# A nanobody against an ArsR-family regulator

The target was a bacterial transcriptional regulator of the ArsR family. The site combined its N-terminal and C-terminal helices with a neighboring helix end and short strands. All structures here were computed, and every reported effect rests on a predicted interface rather than a measurement.

Target sequence: MNRLIVLKALSNKNRLQILEWLKEPSKHFTSSHCDVSTDGVCVGLIEQKIGLSQSTVSQYLLQLQQAGLIIMERRGQWTYYKLNKPFISDFMDQLKNAL

Starting nanobody: QVQLQESGGGLVQAGGSLRLSCAASERTISNYYMGWFRQGPGKEREFAAAISPFGTKTYYADSVKGRFTISRDNDKNTVYLQMNSLKPDDTAVYYCAAKLYLRNGDYRSMYNADYWGQGTQVTVSS

This is the structural model for those sequences.
């Protein structure tokens, strides 16, 4: 059930790229406002790096969030994204056990 | 908005068994860590058990380990707590809880759950 939703979210080149960057955010992003490795990555940094329209990036982030792959947190006026590592580990273990 | 509704509580003799159910109002609960907490008379609410979204990881308080089993059926949006070998000390109101994310993967984050049920009373007589 959840497994198919996650697999569908992963099957897009750009969404996968965002996840790969969020795996090691300090390698790919720099922010004067926060520590990207602990606080997450602002949506604007993702938009700048990927080079797609704001509406397209917002749609991708929503798809990843709805699948459970990333966490969105608001702190004041800033919106941050980071991997949902425990969820991803749980999914990978289930997939490994099923196949 | 997730609403959690517990059922299956009641009066049982020591050594007996009960199965609690927690029904969730929305299928998005399948992305959540689910857990059970309990609050005995005059005590603080304490962790009993938790289960990961895909069910590959379960967590138990030492006081219930080996006697209680948590499980989930994501197709039914329901979480269960099978309670065996019940003792009078297990008497409590049992609460279902849901948490979308665990800080550092630590089940103790469940104490700050996103949603709580109203609770169901379990009374174990000697």
């Amino acid at each position: 059930m959840n497994r198919l939703i996650v697999l569908k979210a992963l099957s897009n080149k750009n969404r996968l790229q965002i996840l790969e960057w969020l795996k090691e955010p300090s390698k790919h992003f720099t922010s004067s406002h926060c520590d990207v490795s602990t606080d997450g990555v602002c949506v604007g940094l993702i938009e700048q790096k990927i080079g797609l329209s704001q509406s397209t990036v917002s749609q991708y982030l929503l798809q990843l969030q709805q699948a459970g792959l990333i966490i969105m947190e608001r702190r004041g006026q800033w919106t941050y994204y980071k991997l949902n590592k425990p969820f991803i580990s749980d999914f990978m273990d289930q997939l490994k056990n099923a196949l | 908005q997730v609403q959690l509704q517990e059922s299956g509580g009641g009066l049982v003799q020591a050594g007996g068994s009960l199965r609690l159910s927690c029904a969730a109002s929305e299928r998005t609960i399948s992305n959540y860590y689910m857990g059970w907490f309990r609050q005995g008379p005059g005590k603080e609410r304490e962790f009993a058990a938790a289960i990961s979204p895909f069910g590959t990881k379960t967590y138990y308080a030492d006081s219930v380990k080996g006697r209680f089993t948590i499980s989930r059926d994501n197709d039914k949006n329901t979480v269960y707590l099978q309670m065996n070998s019940l003792k009078p000390d297990d008497t409590a109101v049992y609460y279902c809880a849901a948490k979308l994310y665990l800080r550092n993967g630590d089940y103790r984050s469940m104490y700050n759950a996103d949603y709580w049920g109203q609770g169901t009373q379990v009374t174990v007589s000697s």

Numbering runs sequentially along each chain, not by an antibody scheme. In the starting model, the binder's CDR1 met target Asn2, Gln66 and Phe87, CDR2 lay along the helix bearing Phe87, Asp90, Phe91, Asp93 and Gln94, and CDR3 reached Ile71. All substitutions were in the binder. Each mutant was built on the reference, the best design up to that point, and compared with it.

## The rim of the interface

Y33G and L100E replaced Tyr33, which grazed target Pro86 and Phe87, and Leu100, which brushed Asn84. The variant looked like a worse binder than the reference in the prediction, and no reliable pose emerged. Removing a ring may have loosened the loops, or the new charge may have been poorly accommodated.

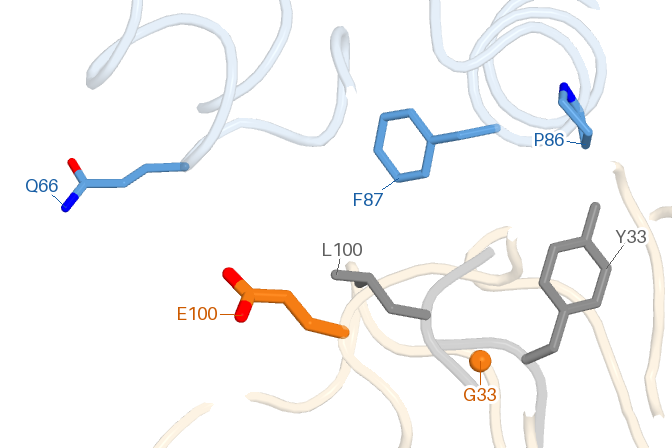
Y33G and L100E near target Gln66, Pro86 and Phe87, with old side chains gray, new ones orange and target residues blue. These views use one predicted model apiece and draw its polar contacts as dashes; a bond that most other predictions lack is treated as absent in the text.

G55A and K99L changed Gly55, which only skimmed target Asp90, and Lys99, which had no lasting target contact. When they were introduced, predicted binding improved greatly, and the mutant became the reference. Neither residue gained a contact. However, binder Leu100 now packed against Ile71 and made a backbone hydrogen bond to Asn84, and Tyr101 reached Lys82, while Thr56 lost its backbone bond to Asp90. The pair probably acted indirectly, by settling the loops.

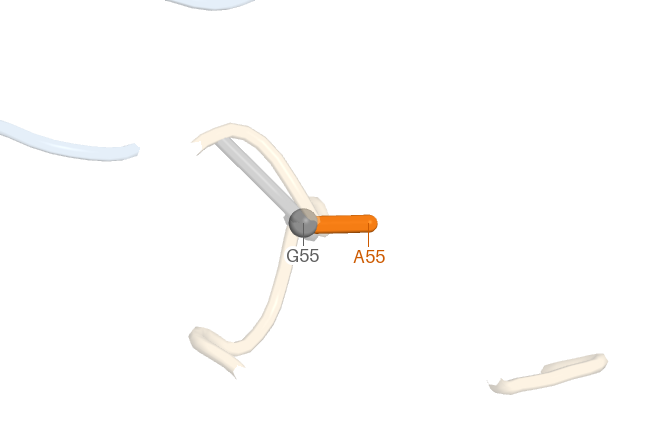
G55A, with no target residue close enough to be drawn.

I29V, L102P and Y107E came next. Of the old residues, only Leu102 engaged the target, at Pro86. As far as predicted binding went, the set was beneficial, and it was carried forward. Pro102 kept the Pro86 contact, while Val29 and Glu107 stayed clear. Binder Pro53 gained packing on Asp90, and Ser30 lost its packing on Asn2. Proline may have stiffened CDR3, but the contacts did not explain the gain.

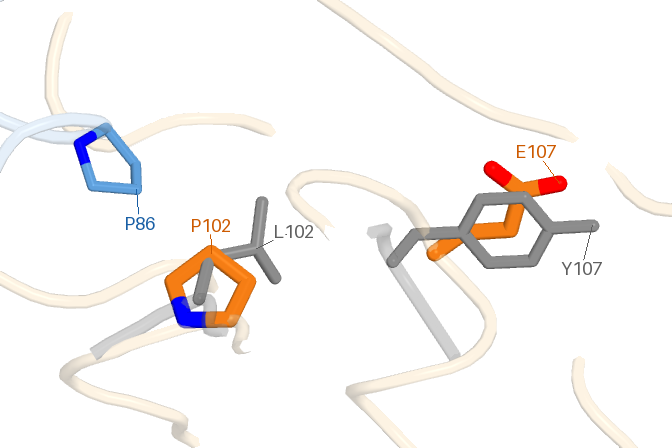
L102P and Y107E, with target Pro86.

## The helical face and the adjoining strands

F54Y, T56S and Y101F altered residues across the site. Phe54 lay against target Asn2, Phe87, Asp90, Phe91 and Gln94, its backbone bonded to Asp90. Thr56 hydrogen-bonded to Asp90 and also touched Asp93 and Gln94, while Tyr101 rested on Ile71, Lys82, Asn84 and Pro86. Carrying these substitutions, the binder was predicted to bind far worse and could not be placed with confidence. Though each only added or removed a hydroxyl or methyl group, together they may have spoiled a close fit.

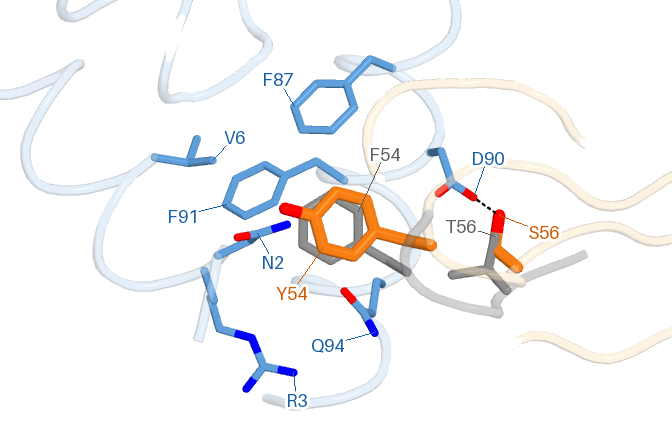
F54Y and T56S, with target Asn2, Phe87, Asp90, Phe91 and Gln94.

S30Y and Y101L replaced Ser30, whose backbone hydrogen-bonded to target Asn2, and the strand-facing Tyr101. In the model this variant looked like a worse binder. Tyr30 spread over Asn2, Ile5, Ala67 and Phe87 and bonded to the Ala67 backbone, but Leu101 retained only Ile71 and Pro86. Hydrogen bonds from binder Asn31 to Gln66 and Leu100 to Asn84 also vanished. The added surface apparently did not repay these losses.

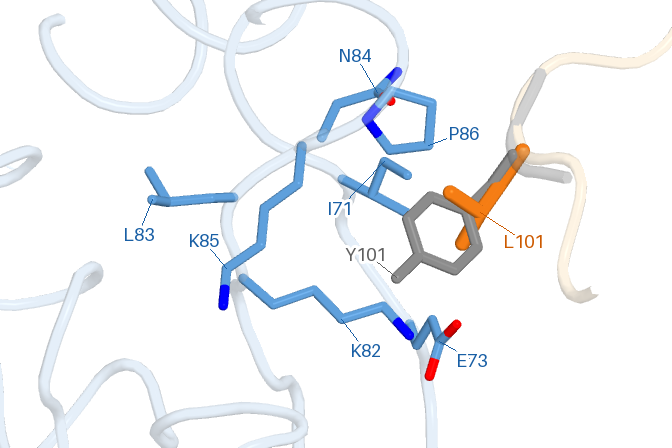
Y101L, with target Ile71, Lys82, Asn84 and Pro86.

F54H and P102V exchanged the ring beside target Phe87 and Phe91 and the proline on Pro86. With both introduced, computed binding declined sharply, leaving no dependable pose. Histidine is smaller and more polar than phenylalanine and might have suited its aromatic neighbors poorly, while valine would have freed the CDR3 backbone.

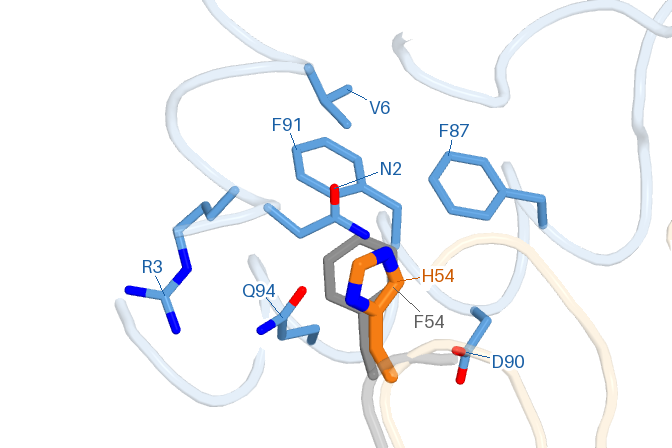
F54H, with target Asn2, Val6, Phe87, Asp90 and Phe91.

F54Y returned with Y101E, which removed the ring covering target Ile71 and Pro86. For predicted binding, the pair was strongly detrimental, and the complex was left uncertain. The nearby Lys82 might have welcomed glutamate, but both changes brought polar groups to partly nonpolar surfaces, a plausible cost.

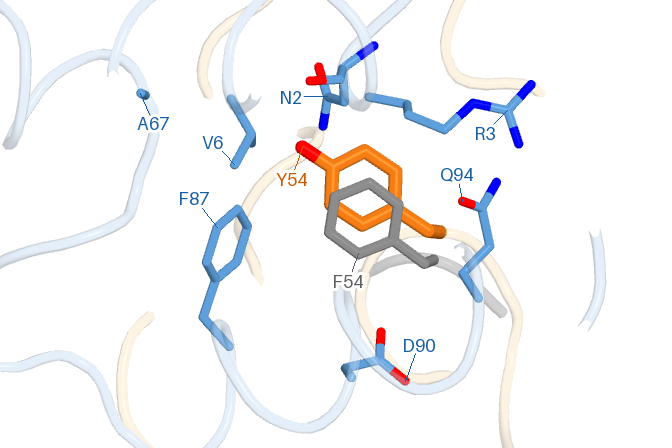
F54Y laid onto the reference pose, with target Asn2, Val6, Phe87 and Asp90.

F54V, T56L and Y101W changed both helix-facing residues and the tyrosine on the strands. Carrying them, the nanobody was expected to bind much more weakly, and it found no convincing placement. Valine could hardly have spanned the surface Phe54 covered, leucine had no hydroxyl for target Asp90, and tryptophan may have been too bulky.

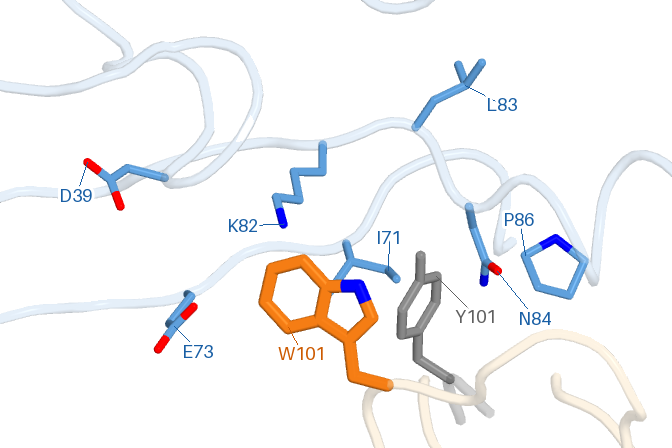
Y101W, with target Ile71, Lys82, Asn84 and Pro86.

F54L, T56S and Y101R revisited the same contacts with target Phe87, Asp90 and Ile71. This variant also looked far worse in the prediction and lacked a trustworthy pose. Leucine preserved hydrophobicity and serine a hydroxyl, yet that did not suffice in this combination. Shape may have mattered, or arginine may have been repelled by Lys82.

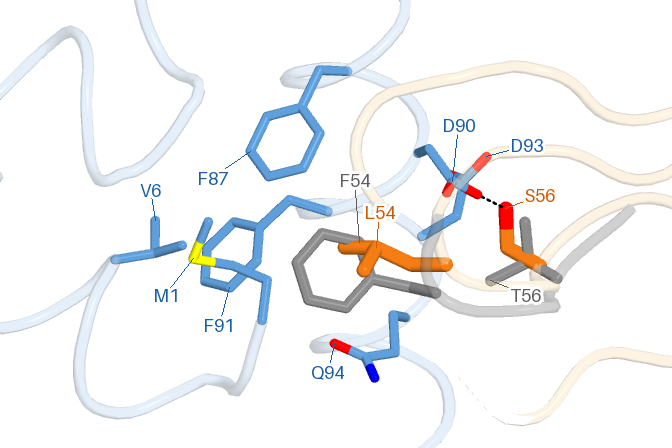
F54L and T56S, with target Phe87, Asp90, Phe91, Asp93 and Gln94.

## The polar contacts and their neighbors

N31K, A55V and T56L replaced Asn31, which bonded to the target's Gln66 backbone and packed against Gly68 and Phe87, along with Ala55 and Thr56 beside Asp90. When they were introduced, modelled binding fell steeply and no pose was well supported. Loss of the short hydrogen-bonding side chains was a likely cause, though valine could also have strained CDR2.

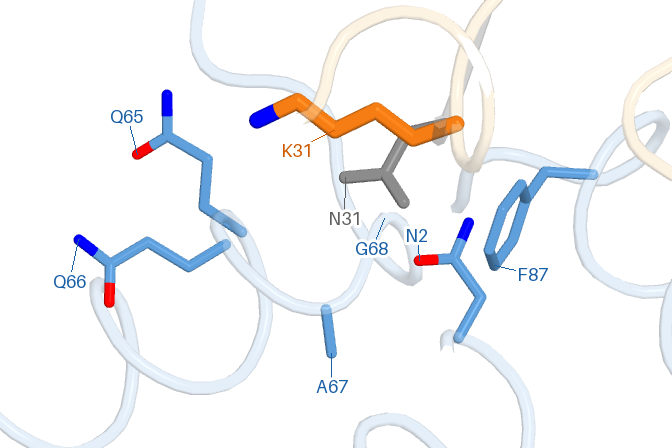
N31K laid onto the reference pose, with target Gln66, Gly68 and Phe87.

T56I and Y101H altered the threonine bonded to target Asp90 and the tyrosine reaching Lys82 and Asn84. The predicted effect on binding was severely detrimental. Ile56 still packed along Asp90, Asp93 and Gln94 but could not supply the hydrogen bond, and the salt bridge from binder Lys57 to Asp93 disappeared. His101 touched only Ile71 and Pro86. Packing alone seemed a poor replacement for polar pairing on this acidic face.

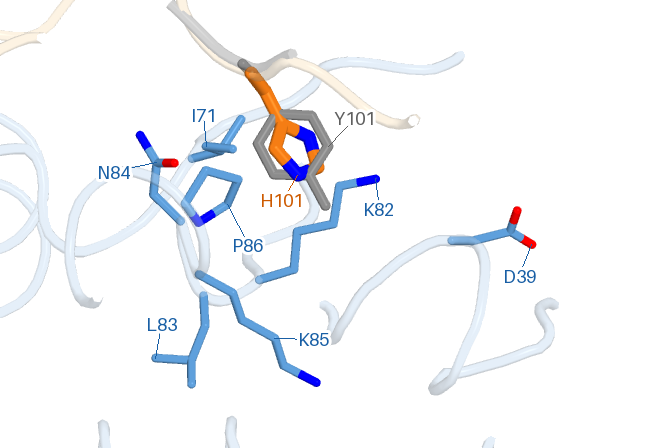
Y101H, with target Ile71, Lys82, Asn84 and Pro86.

S30L and L100I changed residues whose backbones bonded to target Asn2 and Asn84, respectively; Leu100 also leaned on Ile71. With this pair, the binder was predicted to bind far worse. Both bonds were lost: Leu30 merely packed on Asn2, and Ile100 hardly reached Ile71. Binder Tyr101 left Lys82, although Ser52 gained packing on Asp90. Isoleucine's branching close to the backbone may have displaced CDR3.

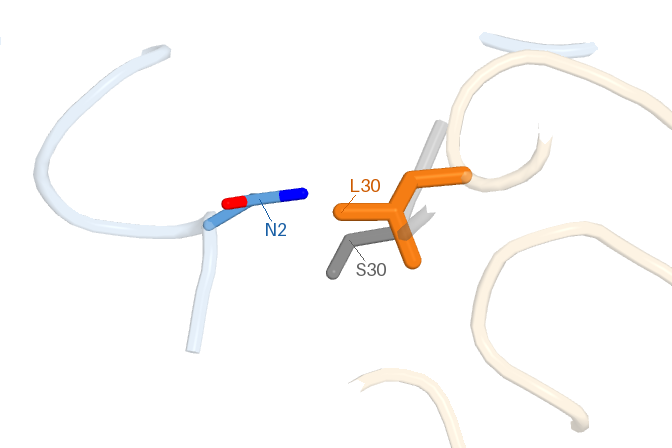
S30L, with target Asn2.

S52I and P102G removed a hydrogen-bond partner of target Asp90 and the ring against Pro86. The modelled variant looked like a much poorer binder, with no credible docking arrangement. Isoleucine could not bond to the carboxylate through its side chain, and glycine probably loosened CDR3, so either might have been responsible.

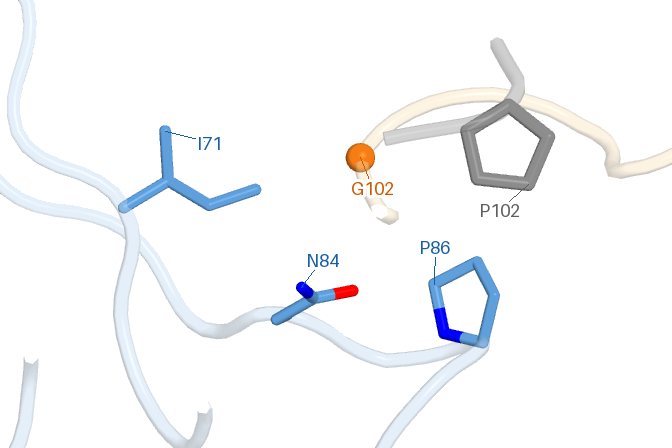
P102G laid onto the reference pose, with target Ile71, Asn84 and Pro86.

## The loops around the site

L100K and Y101V replaced the adjacent residues that shared target Ile71 and Asn84. On their introduction, predicted binding dropped heavily. Lys100 only grazed Asn84, Val101 held Ile71 alone, and binder Asn31 lost touch with Gly68. A charged side chain next to a small one presumably covered this patch poorly.

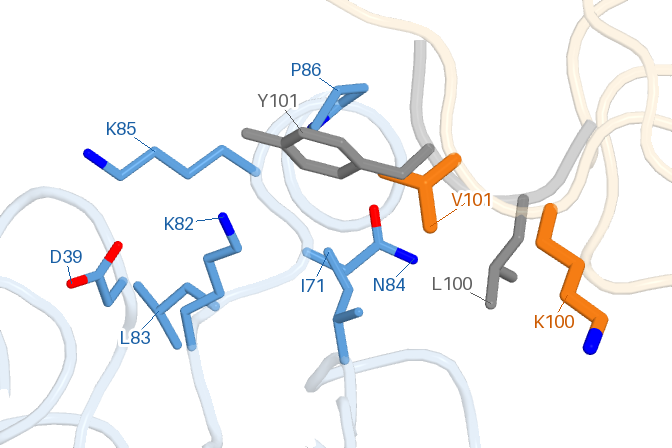
L100K and Y101V, with target Ile71, Lys82, Asn84 and Pro86.

N31V, A55N and L100F affected every CDR, at residues facing target Gln66, Asp90 and Ile71, respectively. For computed binding, the combination was highly detrimental, and the pose became unreliable. Valine lacked the amide suited to the Gln66 backbone, and the larger residues at 55 and 100 may have crowded their loops.

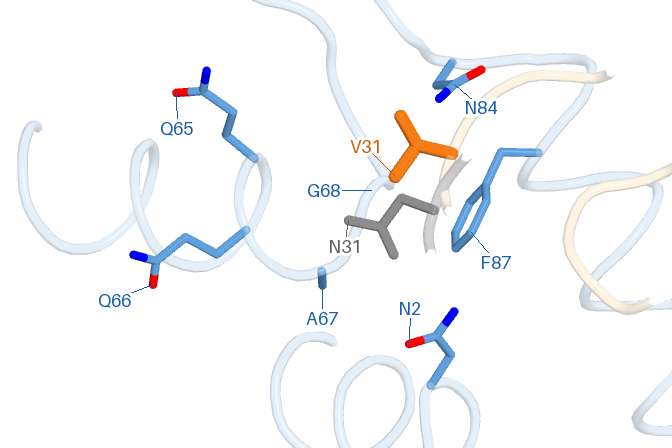
N31V, with target Gln66, Gly68 and Phe87.

F54N and T56Y replaced the residues lying along the target helix from Phe87 to Gln94. Carrying both, the binder was expected to bind far worse, and the model gave no firm placement. Moving the aromatic ring along CDR2 probably left Phe87 and Phe91 uncovered while putting the hydroxyl at 56 out of position for Asp90.

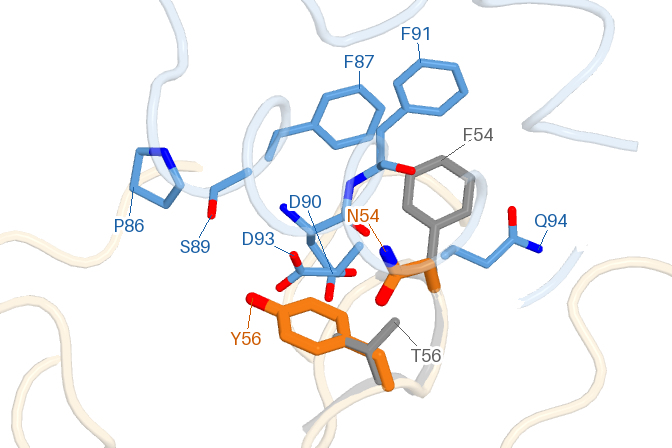
F54N and T56Y laid onto the reference pose, with target Phe87, Asp90, Phe91, Asp93 and Gln94.

A55G, L99K and E107Y restored starting residues at positions where only Ala55 even skimmed the target, at Asp90. The variant looked like a far worse binder in the prediction. Contacts at these positions were unchanged, and binder Thr56 regained its backbone bond to Asp90. But Leu100 lost its bond to Asn84, Asn31 left Gly68, and Pro53 left Asp90. This supported an indirect role in loop positioning, without singling out one residue.

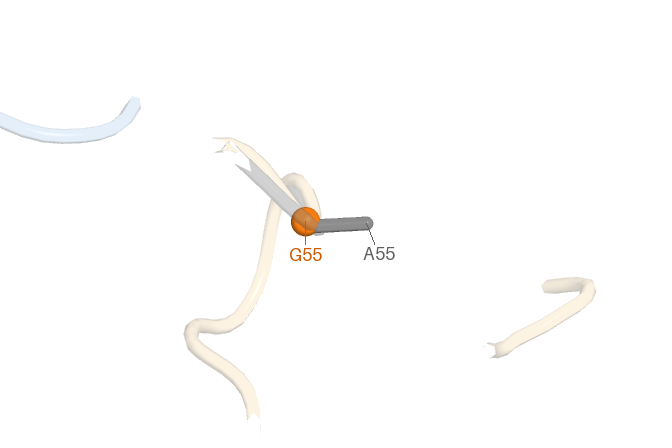
A55G, with no target residue near enough to be drawn.

## The interface as a whole

The best design carried I29V, G55A, K99L, L102P and Y107E. It was predicted to bind far better than the starting nanobody, although its modelled interface was only moderately confident.

Final sequence: QVQLQESGGGLVQAGGSLRLSCAASERTVSNYYMGWFRQGPGKEREFAAAISPFATKTYYADSVKGRFTISRDNDKNTVYLQMNSLKPDDTAVYYCAALLYPRNGDERSMYNADYWGQGTQVTVSS

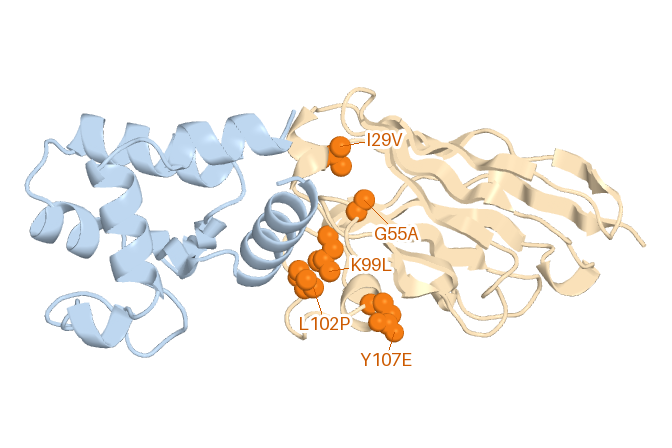
The final complex, with the target pale blue, the binder pale orange and side chains that differ from the start as orange spheres.

Because substitutions always came in groups, preferences at single positions remained inferences. On the helical face, the predictions favored binder Phe54 against target Phe87 and Phe91, small hydroxyl side chains at 52 and 56 for Asp90, and Lys57 opposite Asp93. At the strands, they favored Leu100 and Tyr101 over Ile71, Lys82 and Asn84, with Pro102 against Pro86. In CDR1, they favored the small polar Ser30 and Asn31 for target Asn2 and the Gln66 backbone.

The predictions disfavored every mutant that replaced Phe54 or Tyr101, put a charge at 100, or traded a hydrogen-bonding side chain for a hydrophobic one. They favored keeping those contacts while tuning the supporting residues, notably Ala55 and Leu99 together.